Scientist: What is the target, and where does the binder sit?

Colleague: It is an IS110 family transposase from Acidianus brierleyi, possibly just one domain. The site combines a nonpolar patch on its helices with neighboring loops rich in charged residues.

Scientist: The target sequence is: MERKIKPKVFAIDVGESRLVATKMEINNNTVKEADTREFKYNEEGLKELIKFLEGYEEGIMEATGVYFYHVYNVLRDNGLKVNVINPVQTVEVLGKKTDKNDSIRLAIAYAAGTVKGSYQREKCKN

The starting minibinder, 65 residues long, is: NFTAHELILIFRAESIIETYEKERKGKDYYLKKFKKLLKKAEKSGNKKFEKLLKKYYKKFKKLIQ

The predicted pose of the binder on its target:
Amino acid sequence: MERKIKPKVFAIDVGESRLVATKMEINNNTVKEADTREFKYNEEGLKELIKFLEGYEEGIMEATGVYFYHVYNVLRDNGLKVNVINPVQTVEVLGKKTDKNDSIRLAIAYAAGTVKGSYQREKCKN
Amino acid sequence: NFTAHELILIFRAESIIETYEKERKGKDYYLKKFKKLLKKAEKSGNKKFEKLLKKYYKKFKKLIQ
Repeated sequence: MERKIKPKVFAIDVGESRLVATKMEINNNTVKEADTREFKYNEEGLKELIKFLEGYEEGIMEATGVYFYHVYNVLRDNGLKVNVINPVQTVEVLGKKTDKNDSIRLAIAYAAGTVKGSYQREKCKN
Repeated sequence: NFTAHELILIFRAESIIETYEKERKGKDYYLKKFKKLLKKAEKSGNKKFEKLLKKYYKKFKKLIQ
């Protein structure tokens, strides 16, 4: 009951010129299906991303740089719940970024309930 | 196949190795973190998971020589 596995999630790694999205299904606490795909960061690529995410309702992305705002708005306008997380929280759960695909790692962390999906103001003192 | 929670611990181990490989700093800090991961793997009861983390630990130990 306490920590529930989310059975269908996505995660998006937003860059300056491209997006890398992972969608996955988790059953019995293990990844059953996973698909990772790259999209151009333009109007056509965002339409392809929406098609790729057909059948999914919720996911996560990091609040890095300024490029994520437009992607967030497009996904929200298409009925998808996208949770935005402070990258500091991602590092706390997964460690510093590696050369590996970050959208897969983020999707797994989100599915496991180990990262919070929502804006959170950092606190300056204890 | 590993559970989502086991995969997170695997990702942490990989992150320690790659980060130290690039920065060559914080040996004692990362040793402590890695030993905590090993303890979790030992308590998990999953021999495949424990064996994998021990393999990563051997790799890390060679790296910090």

Colleague: The binder lays its first helix across the site, running from target N29 past I108 and L94 to the loop around K96. All structures and binding outcomes here are computed, not measured.

Scientist: What does S15→N do in that helix?

Colleague: It underperforms the start in silico. Binder S15 rests against target G95 and hydrogen-bonds to the K96 backbone, whereas the asparagine variant cannot be placed reliably. A larger side chain may not fit so near the loop.

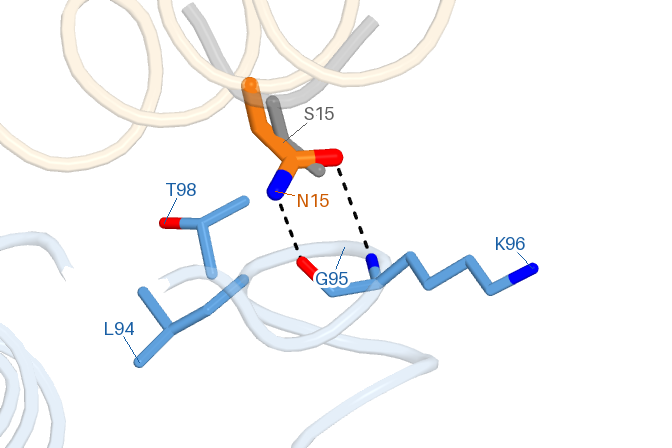
S15→N beside target G95 and K96, with the old side chain gray, the new one orange and target residues blue. These views use one predicted model apiece and draw its polar contacts as dashes; the text counts only contacts that most of the models share.

Scientist: And H5→Y, near the helix's beginning?

Colleague: Predicted binding is about the same, so the start remains the incumbent. Histidine touches target R3 and A112, while tyrosine finds no lasting partner, suggesting those contacts contribute little here.

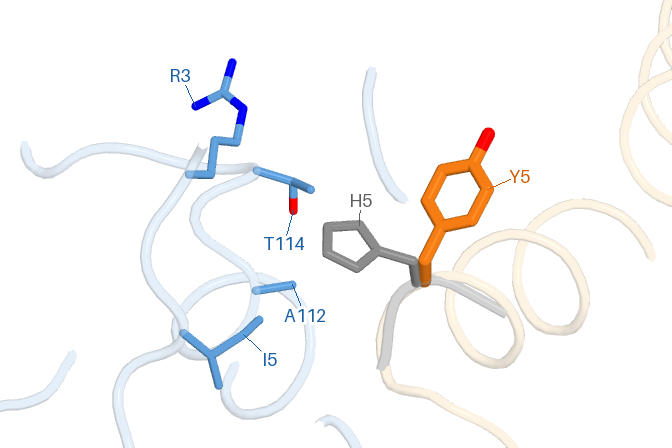
H5→Y with target R3, I5 and A112.

Scientist: What about L9→P?

Colleague: This variant outperforms the start in silico and becomes the incumbent. Neither residue keeps contact with the target. Elsewhere, binder H5 gains a hydrogen bond to the target R3 backbone, binder I8 trades target T114 for I108, and binder E18 no longer sits near the like charge of target D99. Proline usually disturbs a helix and might adjust this one's seating, but local contacts don't explain the gain.

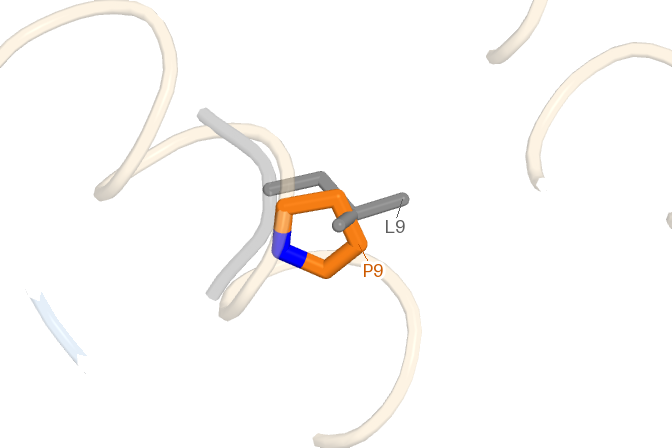
L9→P, with no target residue near enough to draw.

Scientist: With P9 in place, how does H5→Y fare?

Colleague: It roughly ties the incumbent in silico and is not kept. Both rings hydrogen-bond to the target R3 backbone and lie against R3, I5 and A112. Binder I8 shifts from target I108 back to T114.

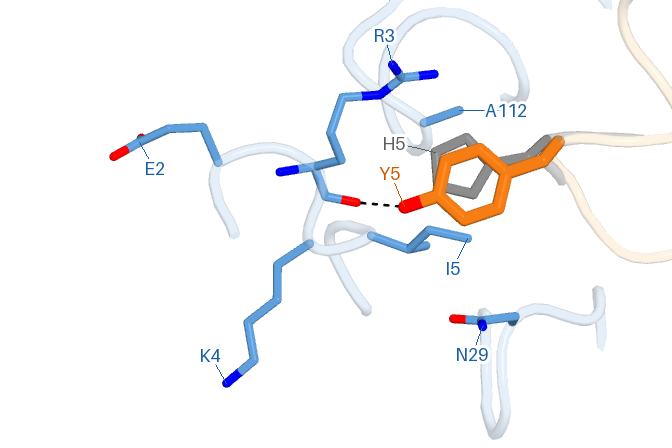
H5→Y among target R3, I5, N29 and A112.

Scientist: What happens with R12→M, mid-helix?

Colleague: By the model, it is more likely to bind, and it is carried forward. Arginine hydrogen-bonds to the target E92 backbone and touches V93 and L94. Methionine gives up that bond, keeps both contacts and adds target G95, while binder I8 regains target T114. A flexible nonpolar chain probably suits this surface better than a charged one.

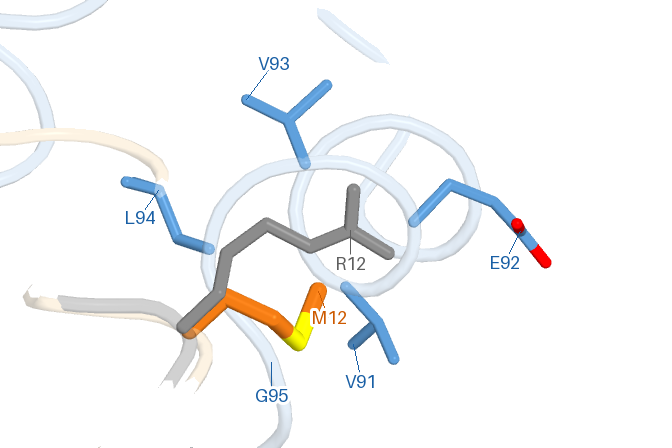
R12→M beside target E92, V93, L94 and G95.

Scientist: And its neighbor, F11→Q?

Colleague: That underperforms by a wide margin in silico. Phenylalanine spans target L94, R105 and I108, but glutamine reaches only R105, and binder E14 loses its salt bridge to that arginine. Uncovering the two nonpolar residues is a likely cost.

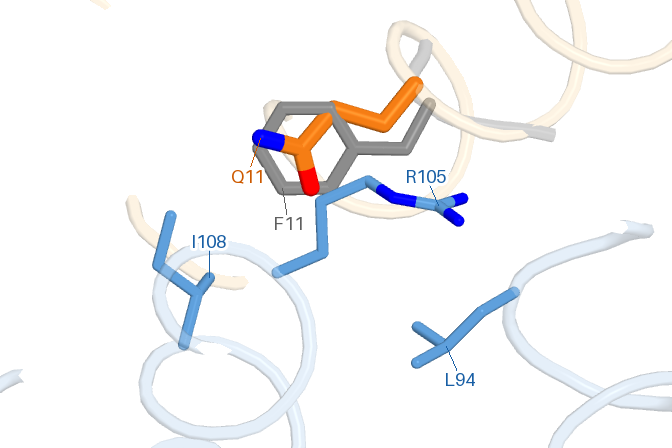
F11→Q with target L94, R105 and I108.

Scientist: Farther along the helix, what does T19→Y do?

Colleague: The model makes binding far less likely. Threonine only grazes target K96. Tyrosine lies against it, and the salt bridge from binder E23 to that lysine disappears, so the added bulk may interfere with the loop.

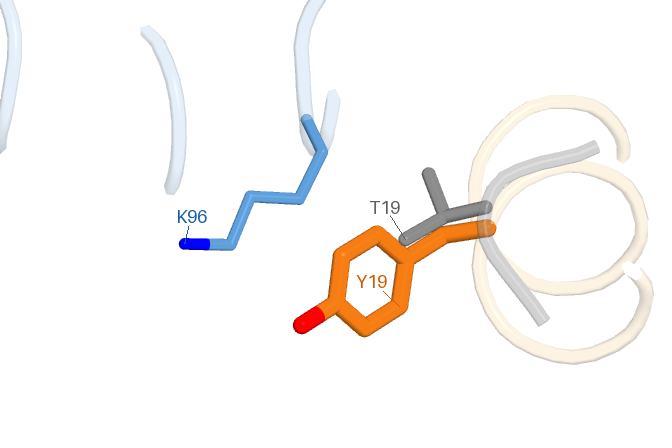
T19→Y beside target K96.

Scientist: How about H5→Y now that M12 is present?

Colleague: The computed outcome is essentially unchanged, and histidine stays. Tyrosine retains contact with target E2, I5 and A112 and the hydrogen bond to the R3 backbone. It loses the packing against R3 and a bond to the A112 backbone, apparently at little cost.

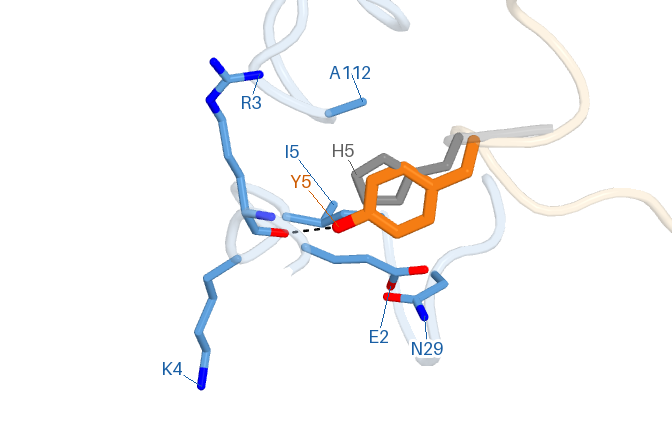
H5→Y near target E2, R3, I5 and A112.

Scientist: And H5→D?

Colleague: It falls far below the incumbent in silico. Aspartate merely brushes target N29 and A112, giving up histidine's packing and hydrogen bonds. A short, charged group probably sits poorly beside nonpolar target I5 and A112.

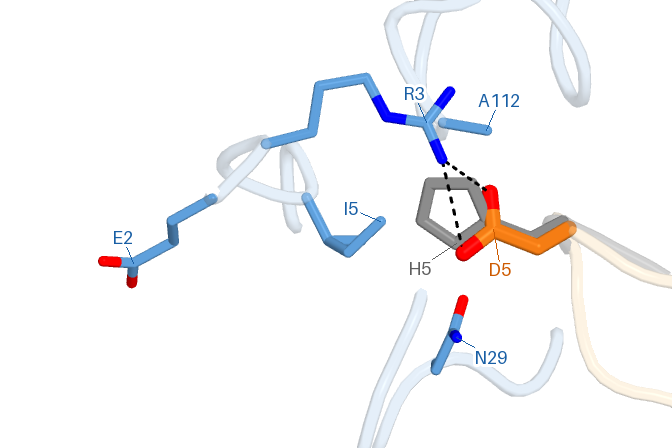
H5→D with target R3, I5, N29 and A112.

Scientist: What comes of F11→W?

Colleague: This variant is much less likely to bind, by the model. Tryptophan meets the same target residues, L94, R105 and I108. Binder I8 gains target L94, but binder L7 loses target I108. The larger ring may crowd its neighbors, though the contacts hardly explain so large a drop.

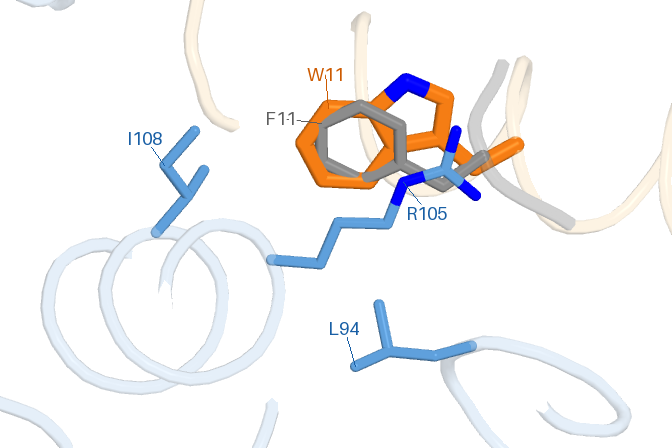
F11→W against target L94, R105 and I108.

Scientist: What about T19→Q?

Colleague: It underperforms heavily in silico. Like tyrosine, glutamine turns a glancing contact with target K96 into a fuller one, but here no salt bridge is lost. The contacts leave the penalty unexplained, although both variants suggest a short residue fits best.

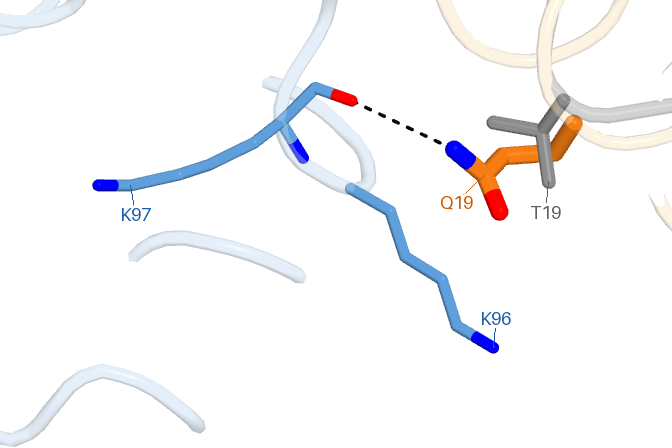
T19→Q beside target K96 and K97.

Scientist: And L7→V?

Colleague: Binding becomes far less likely in the model. Leucine rests on target I108, which the shorter valine scarcely reaches, and binder E14 loses its salt bridge to target R105. Reach seems to matter, and valine's lower preference for helices may add to the cost.

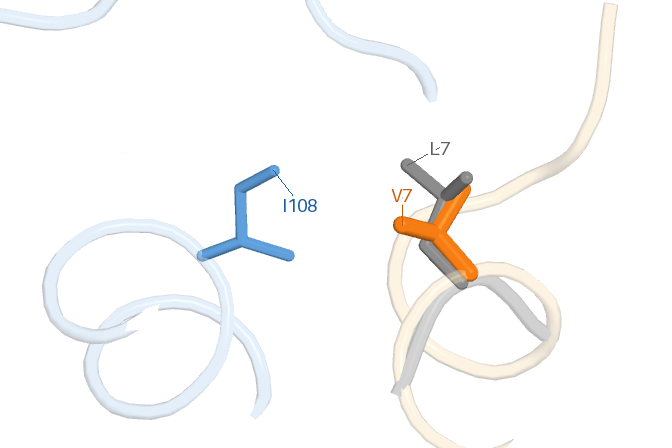
L7→V beside target I108.

Scientist: How does I8→F do?

Colleague: In silico, it underperforms severely. Isoleucine sits against target A109 and T114, while the phenylalanine variant has no dependable placement. The ring is plausibly too large for that space.

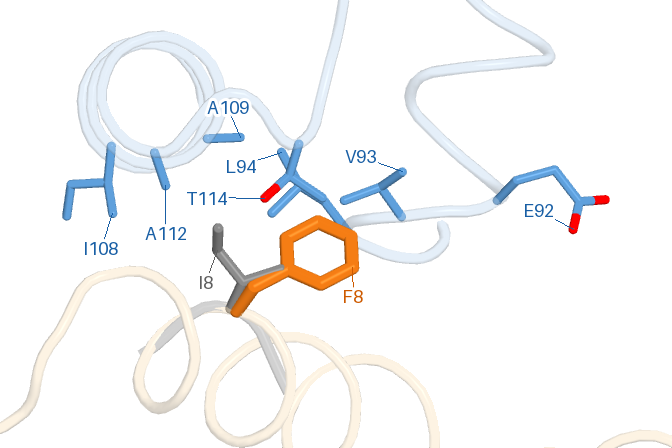
I8→F laid onto the earlier design's pose, with target L94, I108, A109 and T114.

Scientist: What does A4→V do at the start of the helix?

Colleague: It outperforms the incumbent in silico and is kept alongside P9 and M12. Valine preserves alanine's backbone-to-backbone hydrogen bond with target N29 and adds contacts with I5, I26, I108 and A112, apparently filling a nonpolar hollow. Binder I8 also exchanges target T114 for L94, and binder E18 gains a salt bridge to target K100.

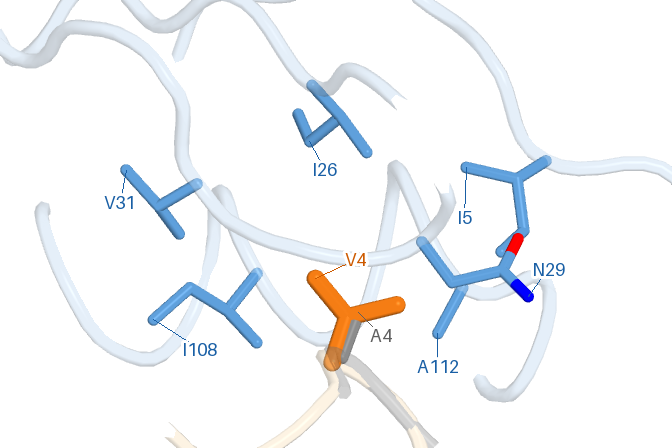
A4→V among target I5, I26, N29, I108 and A112.

Scientist: On that incumbent, what about F11→R?

Colleague: The model rates it far less likely to bind. Arginine loses the ring's contacts with target L94 and I108 and puts a positive charge against target R105, where repulsion is likely. Binder I8 also loses target I108, and binder E18 its bridge to target K100.

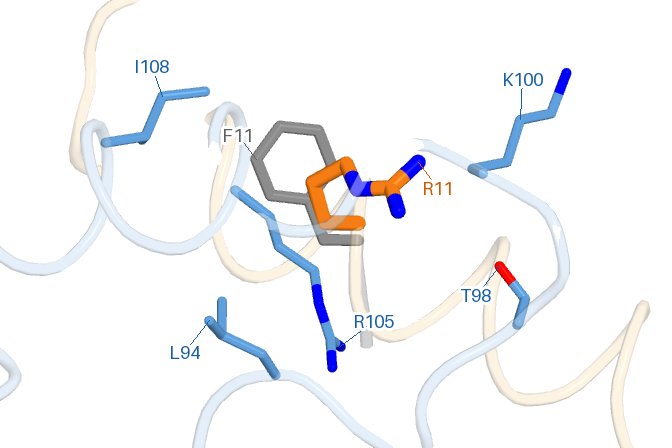
F11→R with target L94, K100, R105 and I108.

Scientist: And S15→Y?

Colleague: It underperforms sharply in silico. Tyrosine touches target G95 and K96 but lacks serine's hydrogen bond to the backbone. Binder M12 loses target G95, and binder E18 loses target T98 and K100. Together with the asparagine variant, this suggests that extra bulk pushes helix and loop apart.

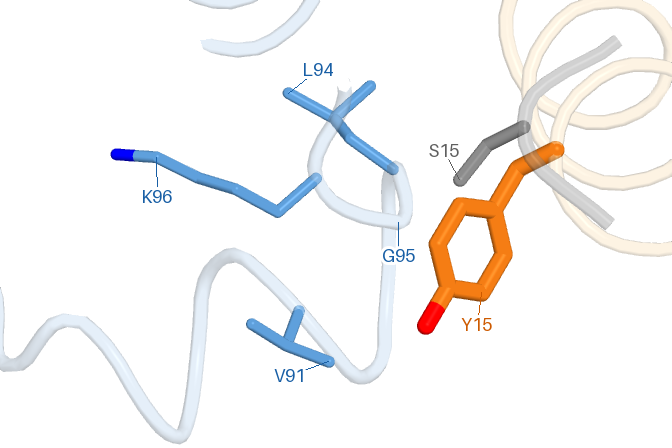
S15→Y beside target L94, G95 and K96.

Scientist: What does H5→Y do with V4 next door?

Colleague: Here it is less likely to bind, by the model. Both residues contact target I5 and A112, and tyrosine even adds a hydrogen bond to the R3 backbone, so the contacts don't account for the decline. A change that is neutral in one design can cost something in another.

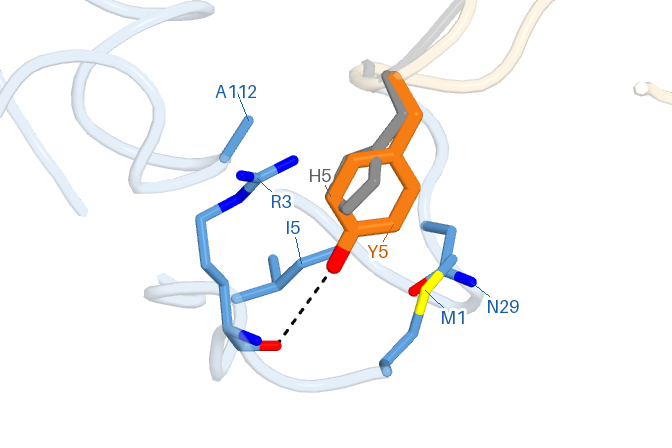
H5→Y near target R3, I5 and A112.

Scientist: And F11→E?

Colleague: It underperforms the incumbent in silico. Glutamate keeps contact with target L94 and forms salt bridges with K100 and R105, but loses I108. Binder H5 and E18 gain hydrogen bonds to the target backbone, while binder V4, I8 and E14 lose target I108, L94 and R105, respectively. Complementary charge seems to repay only part of the lost nonpolar packing.

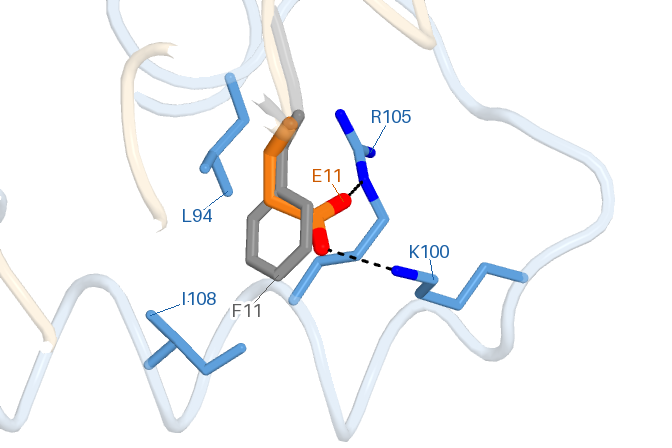
F11→E with target L94, K100, R105 and I108.

Scientist: Which design is best overall?

Colleague: The one carrying A4→V, L9→P and R12→M. It far outperforms the start in silico, and its interface is predicted with confidence.

Its sequence is: NFTVHELIPIFMAESIIETYEKERKGKDYYLKKFKKLLKKAEKSGNKKFEKLLKKYYKKFKKLIQ

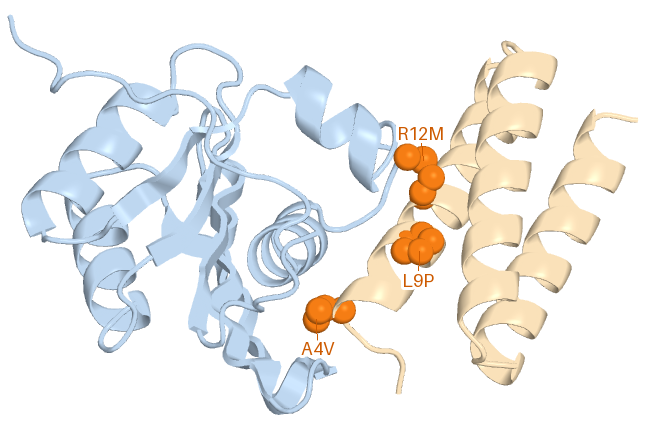
The whole final complex, with the target pale blue, the binder pale orange and side chains changed by A4→V, L9→P and R12→M as orange spheres.

Scientist: So what does this target want from a binder?

Colleague: The predictions favor a helix with a closely fitted nonpolar face. Binder V4 fills the hollow by target I5, I26, I108 and A112 while its backbone bonds to N29. Binder L7, I8 and F11 cover the patch around target L94, I108 and A109, and binder M12 lies along target V93 to G95. Histidine suits binder position 5, and proline is favored over leucine at 9, presumably indirectly.

Beyond that face, they favor a small hydrogen-bonding serine at binder 15 and a short threonine at 19. Acidic binder E14, E18 and E23 pair with target R105, K100 and K96, respectively, though no variant tests them directly.

They disfavor extra bulk at binder 8, 11, 15 and 19, shortening 7 to valine, aspartate at 5, and polar or charged replacements for F11, even one that adds salt bridges.